# Side-chain swaps at the interface of a minibinder with IF-3

The target was translation initiation factor IF-3 from Gammaproteobacteria, possibly a single domain of it, with the sequence: MFTTHNNLRQQRQRRRRPPQAPVNKYVKAQTLTVIDDNGEKLGVYSKDDALKIAEEKGLDLLQITFEKEPCVAKILDYGKHKFDQKKKQSAAKKHQKKIEQKEIKMRPNIDTGDINTKLNKIVGFIEKNANVKISVTFRGRELGNTSFGKTLLDSIIKETEDIASVLVEPKFENRTYSALLAPKKVK

The starting design was a minibinder of 91 residues: SEEEKEEKKLKKLKKRYLVLRIMGRILMPFMPLLGGSKYTEYEEKIEKLYDKFESSDLSLDEREKVANELEKVVDEFFKKWKKEYKEFFSQ

Predicted starting complex, target first:
């Protein structure tokens, strides 16, 4: 379908087949269901009559459907339409930026040196705008006493609330107590 | 530049402090098990060090000394906890 990369941008539009948006004289349909600039259906008109309506409003006539007549056409400011579509595409692309996720694993009997090392990694990843999954895994007899491991994770969440928020609340599954943190946006 | 170097040092020290504060908070729920006087002693020690570190009038060297002392207190009480309640960490 799309053979190239992320670029959706430009190469695609030249090499693929989107119809050039048929605006004004490039409208192909001879009969149109016309929707005005307020979103109200005006009725079915010939191409020429629809063009007159758009001209009288100082706007453009854009054909929306192509499959069967009467085709739907919209009266709008085409320059603004292109700008708004481009802005919308840019925002959607920003939202689709990959989100890095890191995992930090701990044992419930971790010592202070190991805690220090793990916490520095957690804070560091958050500062680098990565999501962090924090897991405390219990083995054997540790399953009889989970309170320290739970307190460890809960304390990390509480004390990092200035820089991170909880995407996935703490839960215990498969001998592991885990949560997912995301960086807070800083202005 | 010199200004950028100091800013980086402060940022690194604040990160170290955040980590030490988390370590200190981890012990709080368990200190009562050592007895009420140990809980009060621990709380008084770490809260004074938190207040001192967060004071606006400390130099970088002074903040680092506070962080070093905080690290010692947290490590000391962590070891006391592990020694007294081995069953939490048995294996």
């Amino acid at each position: 379908m799309f053979t190239t990369h992320n670029n959706l941008r430009q190469q695609r539009q030249r090499r693929r087949r989107p119809p050039q948006a048929p605006v004004n004289k490039y409208v192909k349909a001879q009969t149109l269901t016309v929707i005005d600039d307020n979103g109200e259906k005006l009725g079915v008109y010939s191409k020429d009559d629809a063009l007159k309506i758009a001209e009288e409003k100082g706007l453009d006539l854009l054909q929306i459907t192509f499959e069967k007549e009467p085709c739907v056409a919209k009266i709008l400011d085409y320059g603004k339409h292109k700008f708004d579509q481009k802005k919308k595409q840019s925002a959607a692309k920003k939202h689709q930026k990959k989100i890095e996720q890191k995992e930090i694993k701990m044992r419930p009997n971790i010592d202070t040196g190991d805690i220090n090392t793990k916490l520095n990694k957690i804070v560091g990843f958050i500062e680098k705008n990565a999501n962090v999954k924090i897991s405390v895994t219990f083995r054997g007899r540790e399953l009889g006493n989970t309170s320290f491991g739970k307190t460890l994770l809960d304390s990390i969440i509480k004390e990092t609330e200035d820089i991170a928020s909880v995407l996935v609340e703490p839960k215990f599954e498969n001998r592991t107590y885990s949560a997912l943190l995301a960086p807070k946006k800083v202005k | 530049s010199e200004e950028e170097k100091e800013e980086k040092k402060l940022k690194k020290l604040k990160k170290r402090y955040l980590v030490l504060r988390i370590m200190g908070r981890i012990l709080m729920p368990f200190m009562p098990l050592l007895g009420g006087s140990k809980y009060t002693e621990y709380e008084e020690k770490i809260e004074k060090l938190y207040d001192k570190f967060e004071s606006s009038d400390l130099s970088l060297d002074e903040r680092e000394k506070v962080a070093n002392e905080l690290e010692k207190v947290v490590d000391e009480f962590f070891k006391k906890w592990k020694k007294e309640y081995k069953e939490f960490f048995s294996q």

The site lay mainly on two helical stretches of the target, where hydrophobic I115, L119, V123, F148, L152 and I156 were accompanied by polar T112, N116, N120 and T151 and by acidic E159. Binder helix 1 made most of the starting contacts, while helix 3 contributed D75 and F78. All structures and binding effects described here were predicted computationally, and none was measured. Each variant was built on, and compared with, the best design so far, called the baseline.

## The F148 patch and the adjoining helical face

The first variant, F30Y/F78L, altered two binder rings that touched target F148. F30 on helix 1 also met T151, and F78 on helix 3 met T112 and I115. The modelled interaction got weaker. Y30 retained only F148, and L78 only T112. Thinner coverage of this patch was a plausible cause, although the pair did not separate the two swaps.

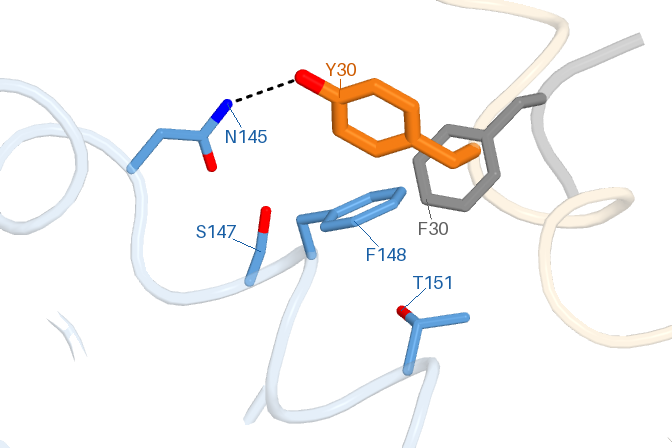
F30Y beside target N145, S147, F148 and T151, with the old side chain in gray, the new one in orange and target residues in blue. The close-ups each come from a single predicted structure, whose polar contacts are dashed; the description keeps to bonds found in a majority of the models.

I22V/F78L combined the same helix 3 swap with a shorter side chain at binder position 22, where isoleucine had rested against target L119, I156 and E159. This pair was expected to reduce affinity. The binder could not be placed reliably, so new contacts could not be assigned. Trimming two hydrophobic side chains at once may have left too little surface to seat it.

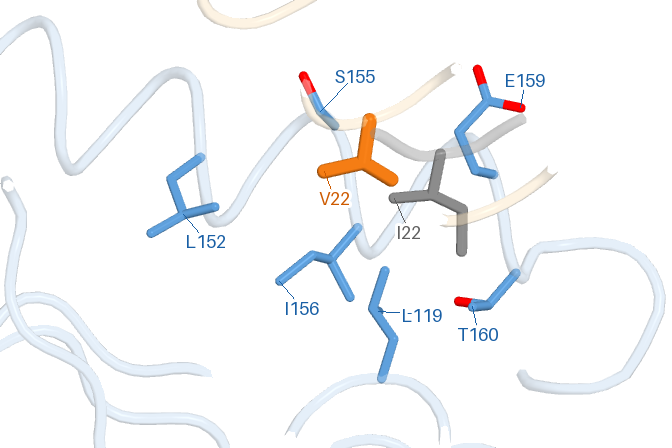
I22V among target L119, L152, S155, I156, E159 and T160.

In I26L/F88E, the old isoleucine on helix 1 had touched target F148 and L152, whereas the phenylalanine on helix 3 had no consistent partner. Predicted affinity was essentially unchanged, and the baseline stayed. L26 exchanged F148 for T151, and E88 formed a hydrogen bond with target N145. Either both changes mattered little or they offset each other.

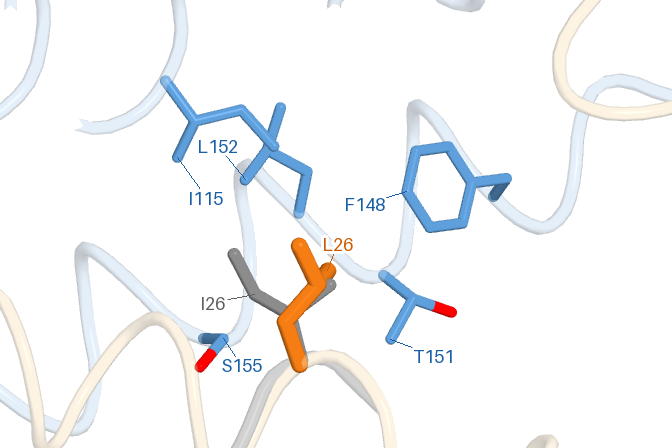
I26L with target I115, F148, T151, L152 and S155.

R25H replaced a helix 1 arginine that lay against target E159 and formed a salt bridge with it. The modelled interaction held about level, and the swap was not adopted. H25 still touched E159 and made a hydrogen bond to it, which may have compensated for the lost ion pair.

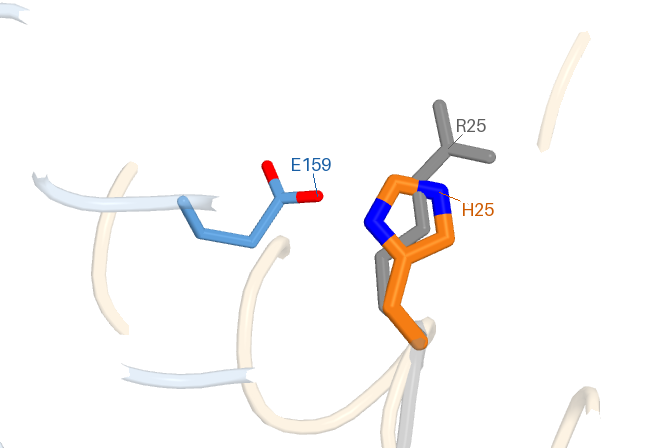
R25H opposite target E159.

F30Y was next made alone, adding a hydroxyl to the ring that met target F148 and T151. No appreciable change in affinity was predicted, and phenylalanine was retained. Y30 kept both contacts and formed hydrogen bonds to T151 and the backbone of S147 and F148. These may only have repaid the cost of removing the hydroxyl from water. The result also cast suspicion on F78L in the first variant.

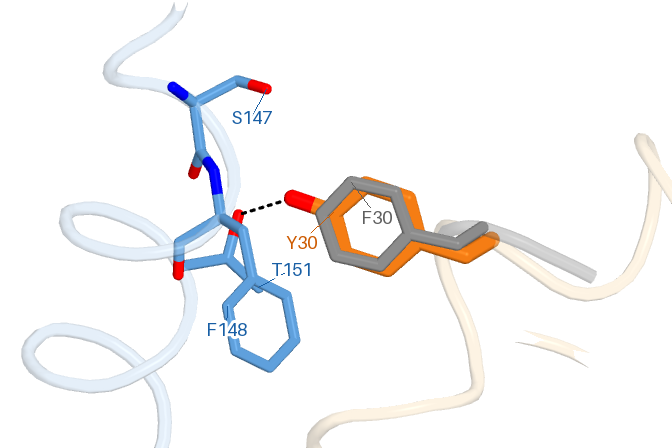
F30Y next to target S147, F148 and T151.

## Helix 3 and the edges of the site

F89M changed a residue near the end of binder helix 3 that had no persistent contact with the target. The modelled interaction got stronger, and this variant became the baseline. M89 reached N145 in a target loop, and the binder shifted: its M23 gained target L119 and its I26 gained S155 and I156, while its R21 lost the salt bridge to E159. The benefit may therefore have come from reseating helix 1 as much as from the methionine contact itself.

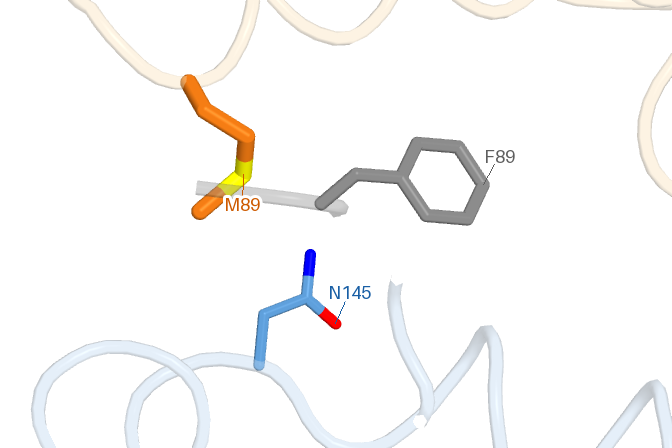
F89M near target N145, with the old binder superimposed on the new pose.

E71Y placed an aromatic ring on helix 3 where glutamate had only grazed target N116. The swap was expected to enhance affinity and was carried forward with M89. Y71 lay against target T112 and N116. In addition, binder D75 settled against T112, and binder K82 formed a hydrogen bond to the backbone of target I110. The broad ring probably covered this edge better than a flexible carboxylate had.

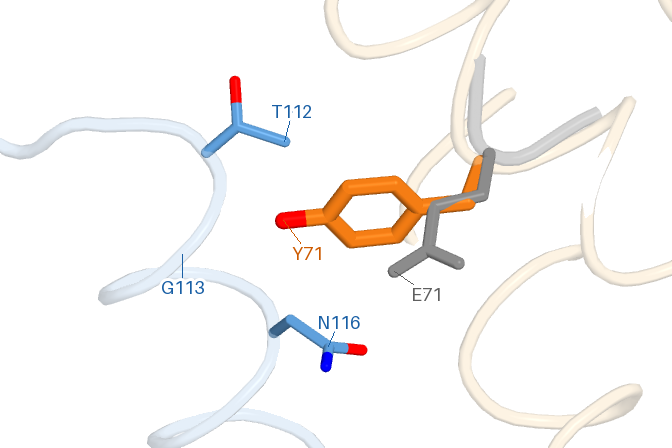
E71Y facing target T112, G113 and N116.

K15R/K82Q exchanged two binder lysines: K15 on helix 1, by then salt-bridged to target E127, and K82, bonded to the I110 backbone. Predicted binding stayed much the same, so neither swap was kept. R15 preserved the bridge and reached target V123 and the N120 backbone, while Q82 bonded to the backbone of N109 and I110 and touched D111. The added contacts brought no evident return.

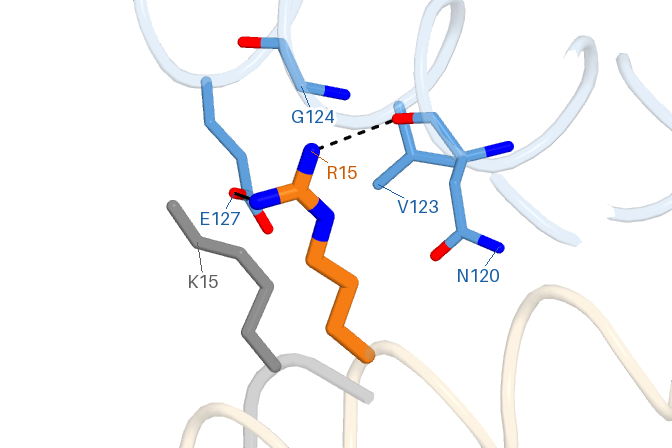
K15R alongside target N120, V123, G124 and E127.

D75N/F78W removed the charge from a helix 3 residue hydrogen-bonded to target T112, and enlarged the nearby ring that touched D111, T112, I115 and F148. The modelled interaction was about as strong as before, leaving the baseline in place. N75 touched T112 without the hydrogen bond, and W78 kept T112 and I115. Gains along helix 1, including binder L18 against target V123, may have balanced these losses.

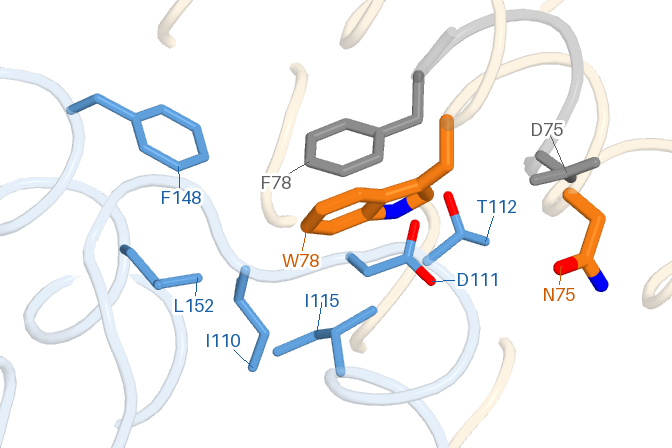
D75N/F78W with target I110, D111, T112, I115, F148 and L152.

## Helix 1 near N120, V123 and E127

K15R/P32S again replaced the lysine paired with target E127, this time together with a helix 1 proline that had no lasting target contact. The combination strengthened the modelled interaction, and both swaps entered the baseline. R15 held E127 and added V123, binder L18 gained V123 and E159, and binder V19 exchanged V123 for N116. S32 found no regular partner. Arginine's longer reach could have helped, as could a backbone freed from proline, but neither swap could be credited alone.

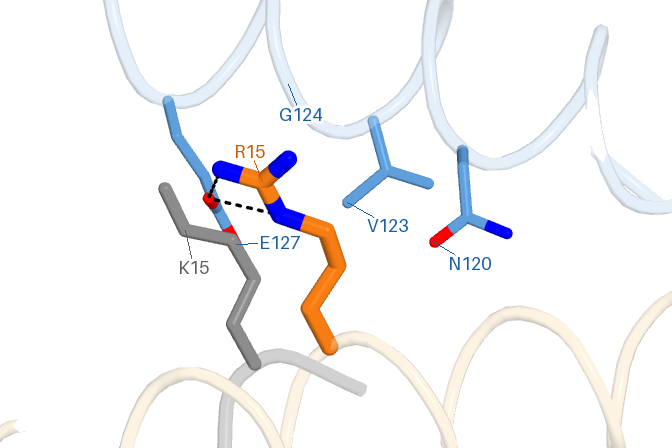
K15R shown with target N120, V123, G124 and E127.

V19L enlarged a binder valine set among target N116, L119 and N120. A large reduction in affinity was predicted. L19 kept L119 and N120 but lost N116, and binder L18, R21 and I22 each gave up a contact. Leucine was probably too long for this space and disturbed the fit of its neighbours.

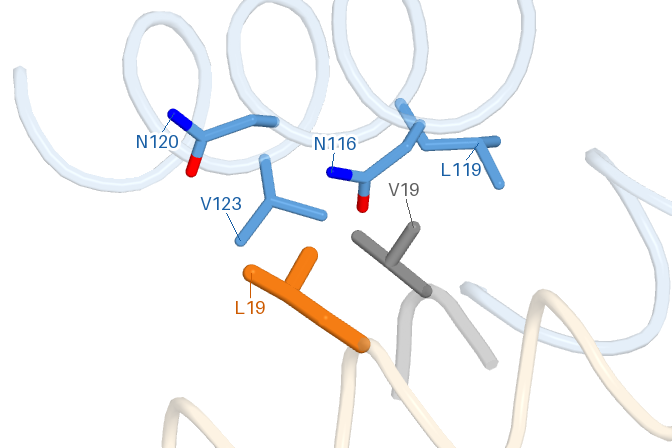
V19L amid target N116, L119, N120 and V123.

R15K returned lysine to the position where arginine touched target V123 and paired with E127, leaving binder S32 in place. The reversal made little difference to expected affinity, and R15 stayed. K15 lacked the salt bridge but touched N120 and V123 and bonded to the N120 backbone. Either basic residue thus seemed adequate, suggesting that P32S had contributed to the earlier gain in a way the contacts did not reveal.

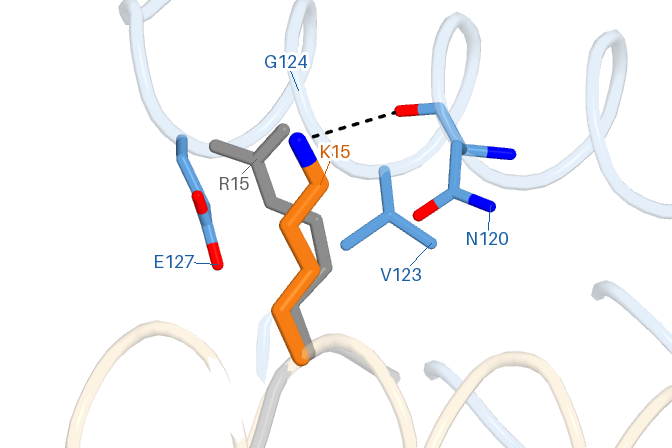
R15K beside target N120, V123, G124 and E127.

## Helix 1 along F148, T151 and E159

F30Y was repeated on the current baseline, in which binder F30 still met target F148 and T151. Here the modelled interaction became much weaker. Y30 kept those contacts and bonded to the S147 and F148 backbone, but lacked the hydrogen bond to T151 seen earlier. Binder I22 and R25 also lost target S155. The reseated helix may have had less freedom to accommodate the hydroxyl, making a once neutral swap costly.

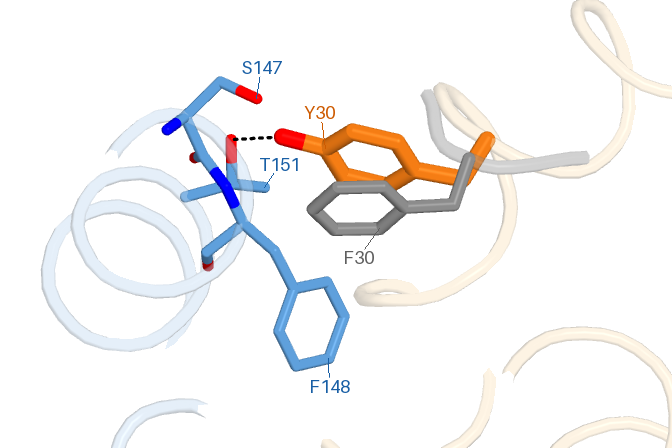
F30Y against target S147, F148 and T151.

R21V put a short, nonpolar side chain in place of a binder arginine that lay along target E159 and had regained its salt bridge. The swap was expected to reduce affinity sharply. V21 scarcely reached E159, the pose moved, and binder M23 lost L119 while R25 lost S155 and K158. R21 probably helped to position this baseline, although the gain with F89M had shown that its salt bridge was not always required.

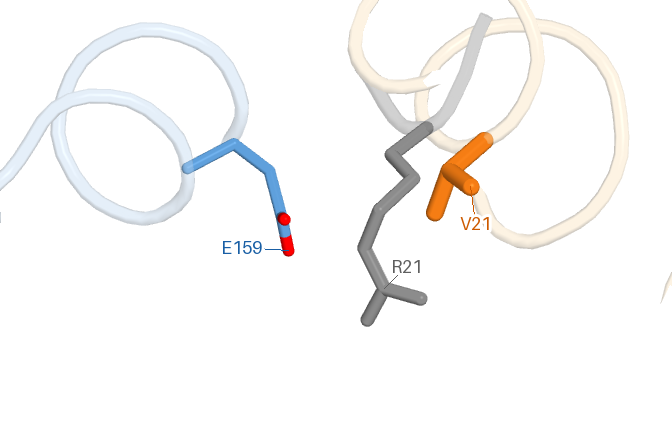
R21V across from target E159.

R21K/I22M kept the positive charge opposite target E159 and replaced the adjacent isoleucine, which touched L119, S155, I156 and E159. The result was a weaker modelled interaction. In a shifted pose, K21 made no sustained contact, and M22 met V123, E159 and T160. Lysine's shorter reach, methionine's departure from L119 and I156, or both could have been responsible.

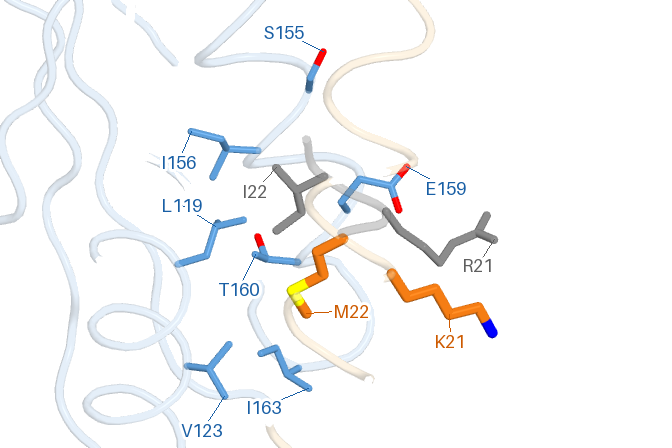
R21K/I22M with target L119, V123, S155, I156, E159, T160 and I163.

## The middle of helix 1, between L119 and E159

M23A cut back to a methyl group the binder side chain that spanned target N116 and L119. Predicted affinity fell steeply. A23 only brushed T112, and binder Y71 also lost N116. The truncation probably left a gap, for which a new salt bridge between binder K82 and target D111 could not compensate.

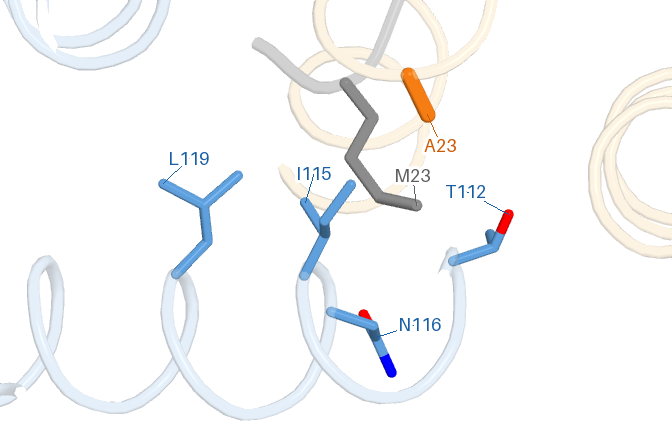
M23A near target T112, I115, N116 and L119.

V19E introduced an acid where binder valine contacted target N116, L119 and N120. The modelled interaction got far weaker, and no dependable binding geometry emerged. Burying a charge against L119 would be unfavourable. Together with V19L, this suggested that the position needed a compact side chain as well as a nonpolar one.

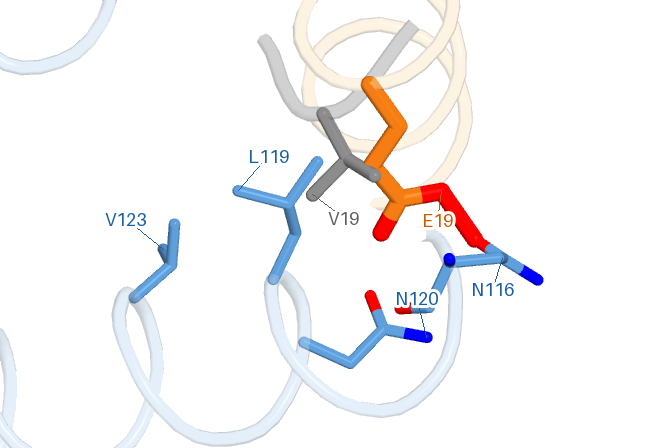
V19E among target N116, L119, N120 and V123.

R25N shortened a binder arginine that extended over target S155, K158 and E159 and formed a salt bridge with the last. This was expected to reduce affinity. N25 touched only E159, with which it formed a hydrogen bond, and binder L18 lost its contact with that residue. Since histidine had been tolerated when R25 touched E159 alone, the loss may have reflected reduced reach and coverage more than charge.

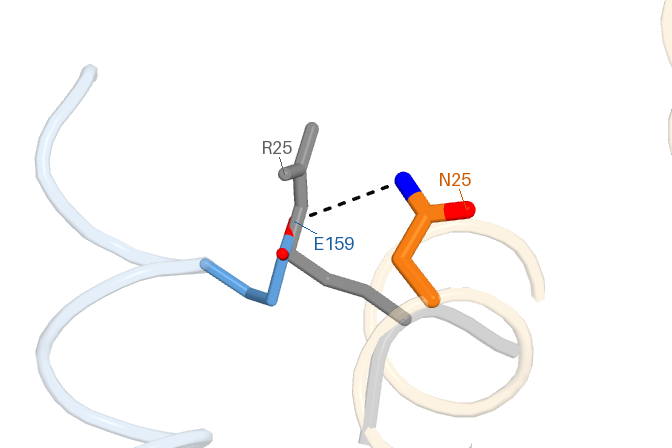
R25N by target E159, with the old binder superimposed on the new pose.

## The interface as a whole

The best design carried K15R/P32S/E71Y/F89M, and its sequence was: SEEEKEEKKLKKLKRRYLVLRIMGRILMPFMSLLGGSKYTEYEEKIEKLYDKFESSDLSLDEREKVANELYKVVDEFFKKWKKEYKEFMSQ

Its modelled interaction was far stronger than that of the starting design, and its interface was predicted with confidence. Binder W81 touched target F148 and binder Y85 touched N145, whereas S32 and M89 made no consistent contact and may have acted indirectly.

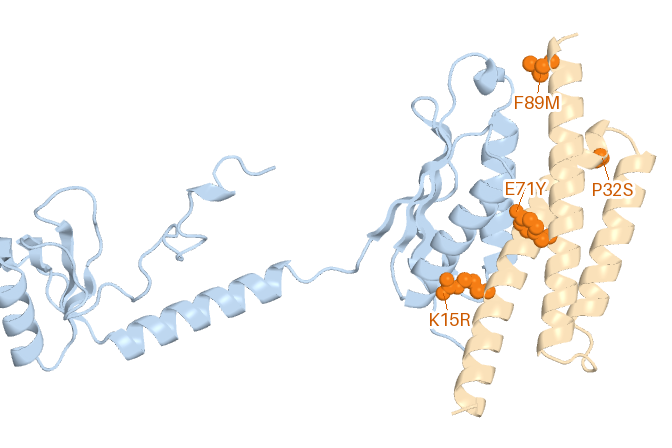
The final complex, with the target in pale blue, the binder in pale orange and side chains that differ from the start as orange spheres.

The predictions favoured a hydrophobic face on binder helix 1, with compact V19 and long M23 against target N116 and L119, I22 against L119 and I156, and I26 and F30 at the F148 patch. Beside this face, they favoured arginines at binder positions 21 and 25 for target E159, and accepted either arginine or lysine at 15. On helix 3, they favoured tyrosine at 71 over target T112 and N116 and, less certainly, an aromatic residue at 78, with methionine preferred to phenylalanine at 89. The changes to avoid were extra length or charge at 19, short side chains at 21, 23 and 25, and tyrosine at 30 in the improved binder. Additional hydrogen bonds at the edges were not in themselves enough to enhance predicted affinity.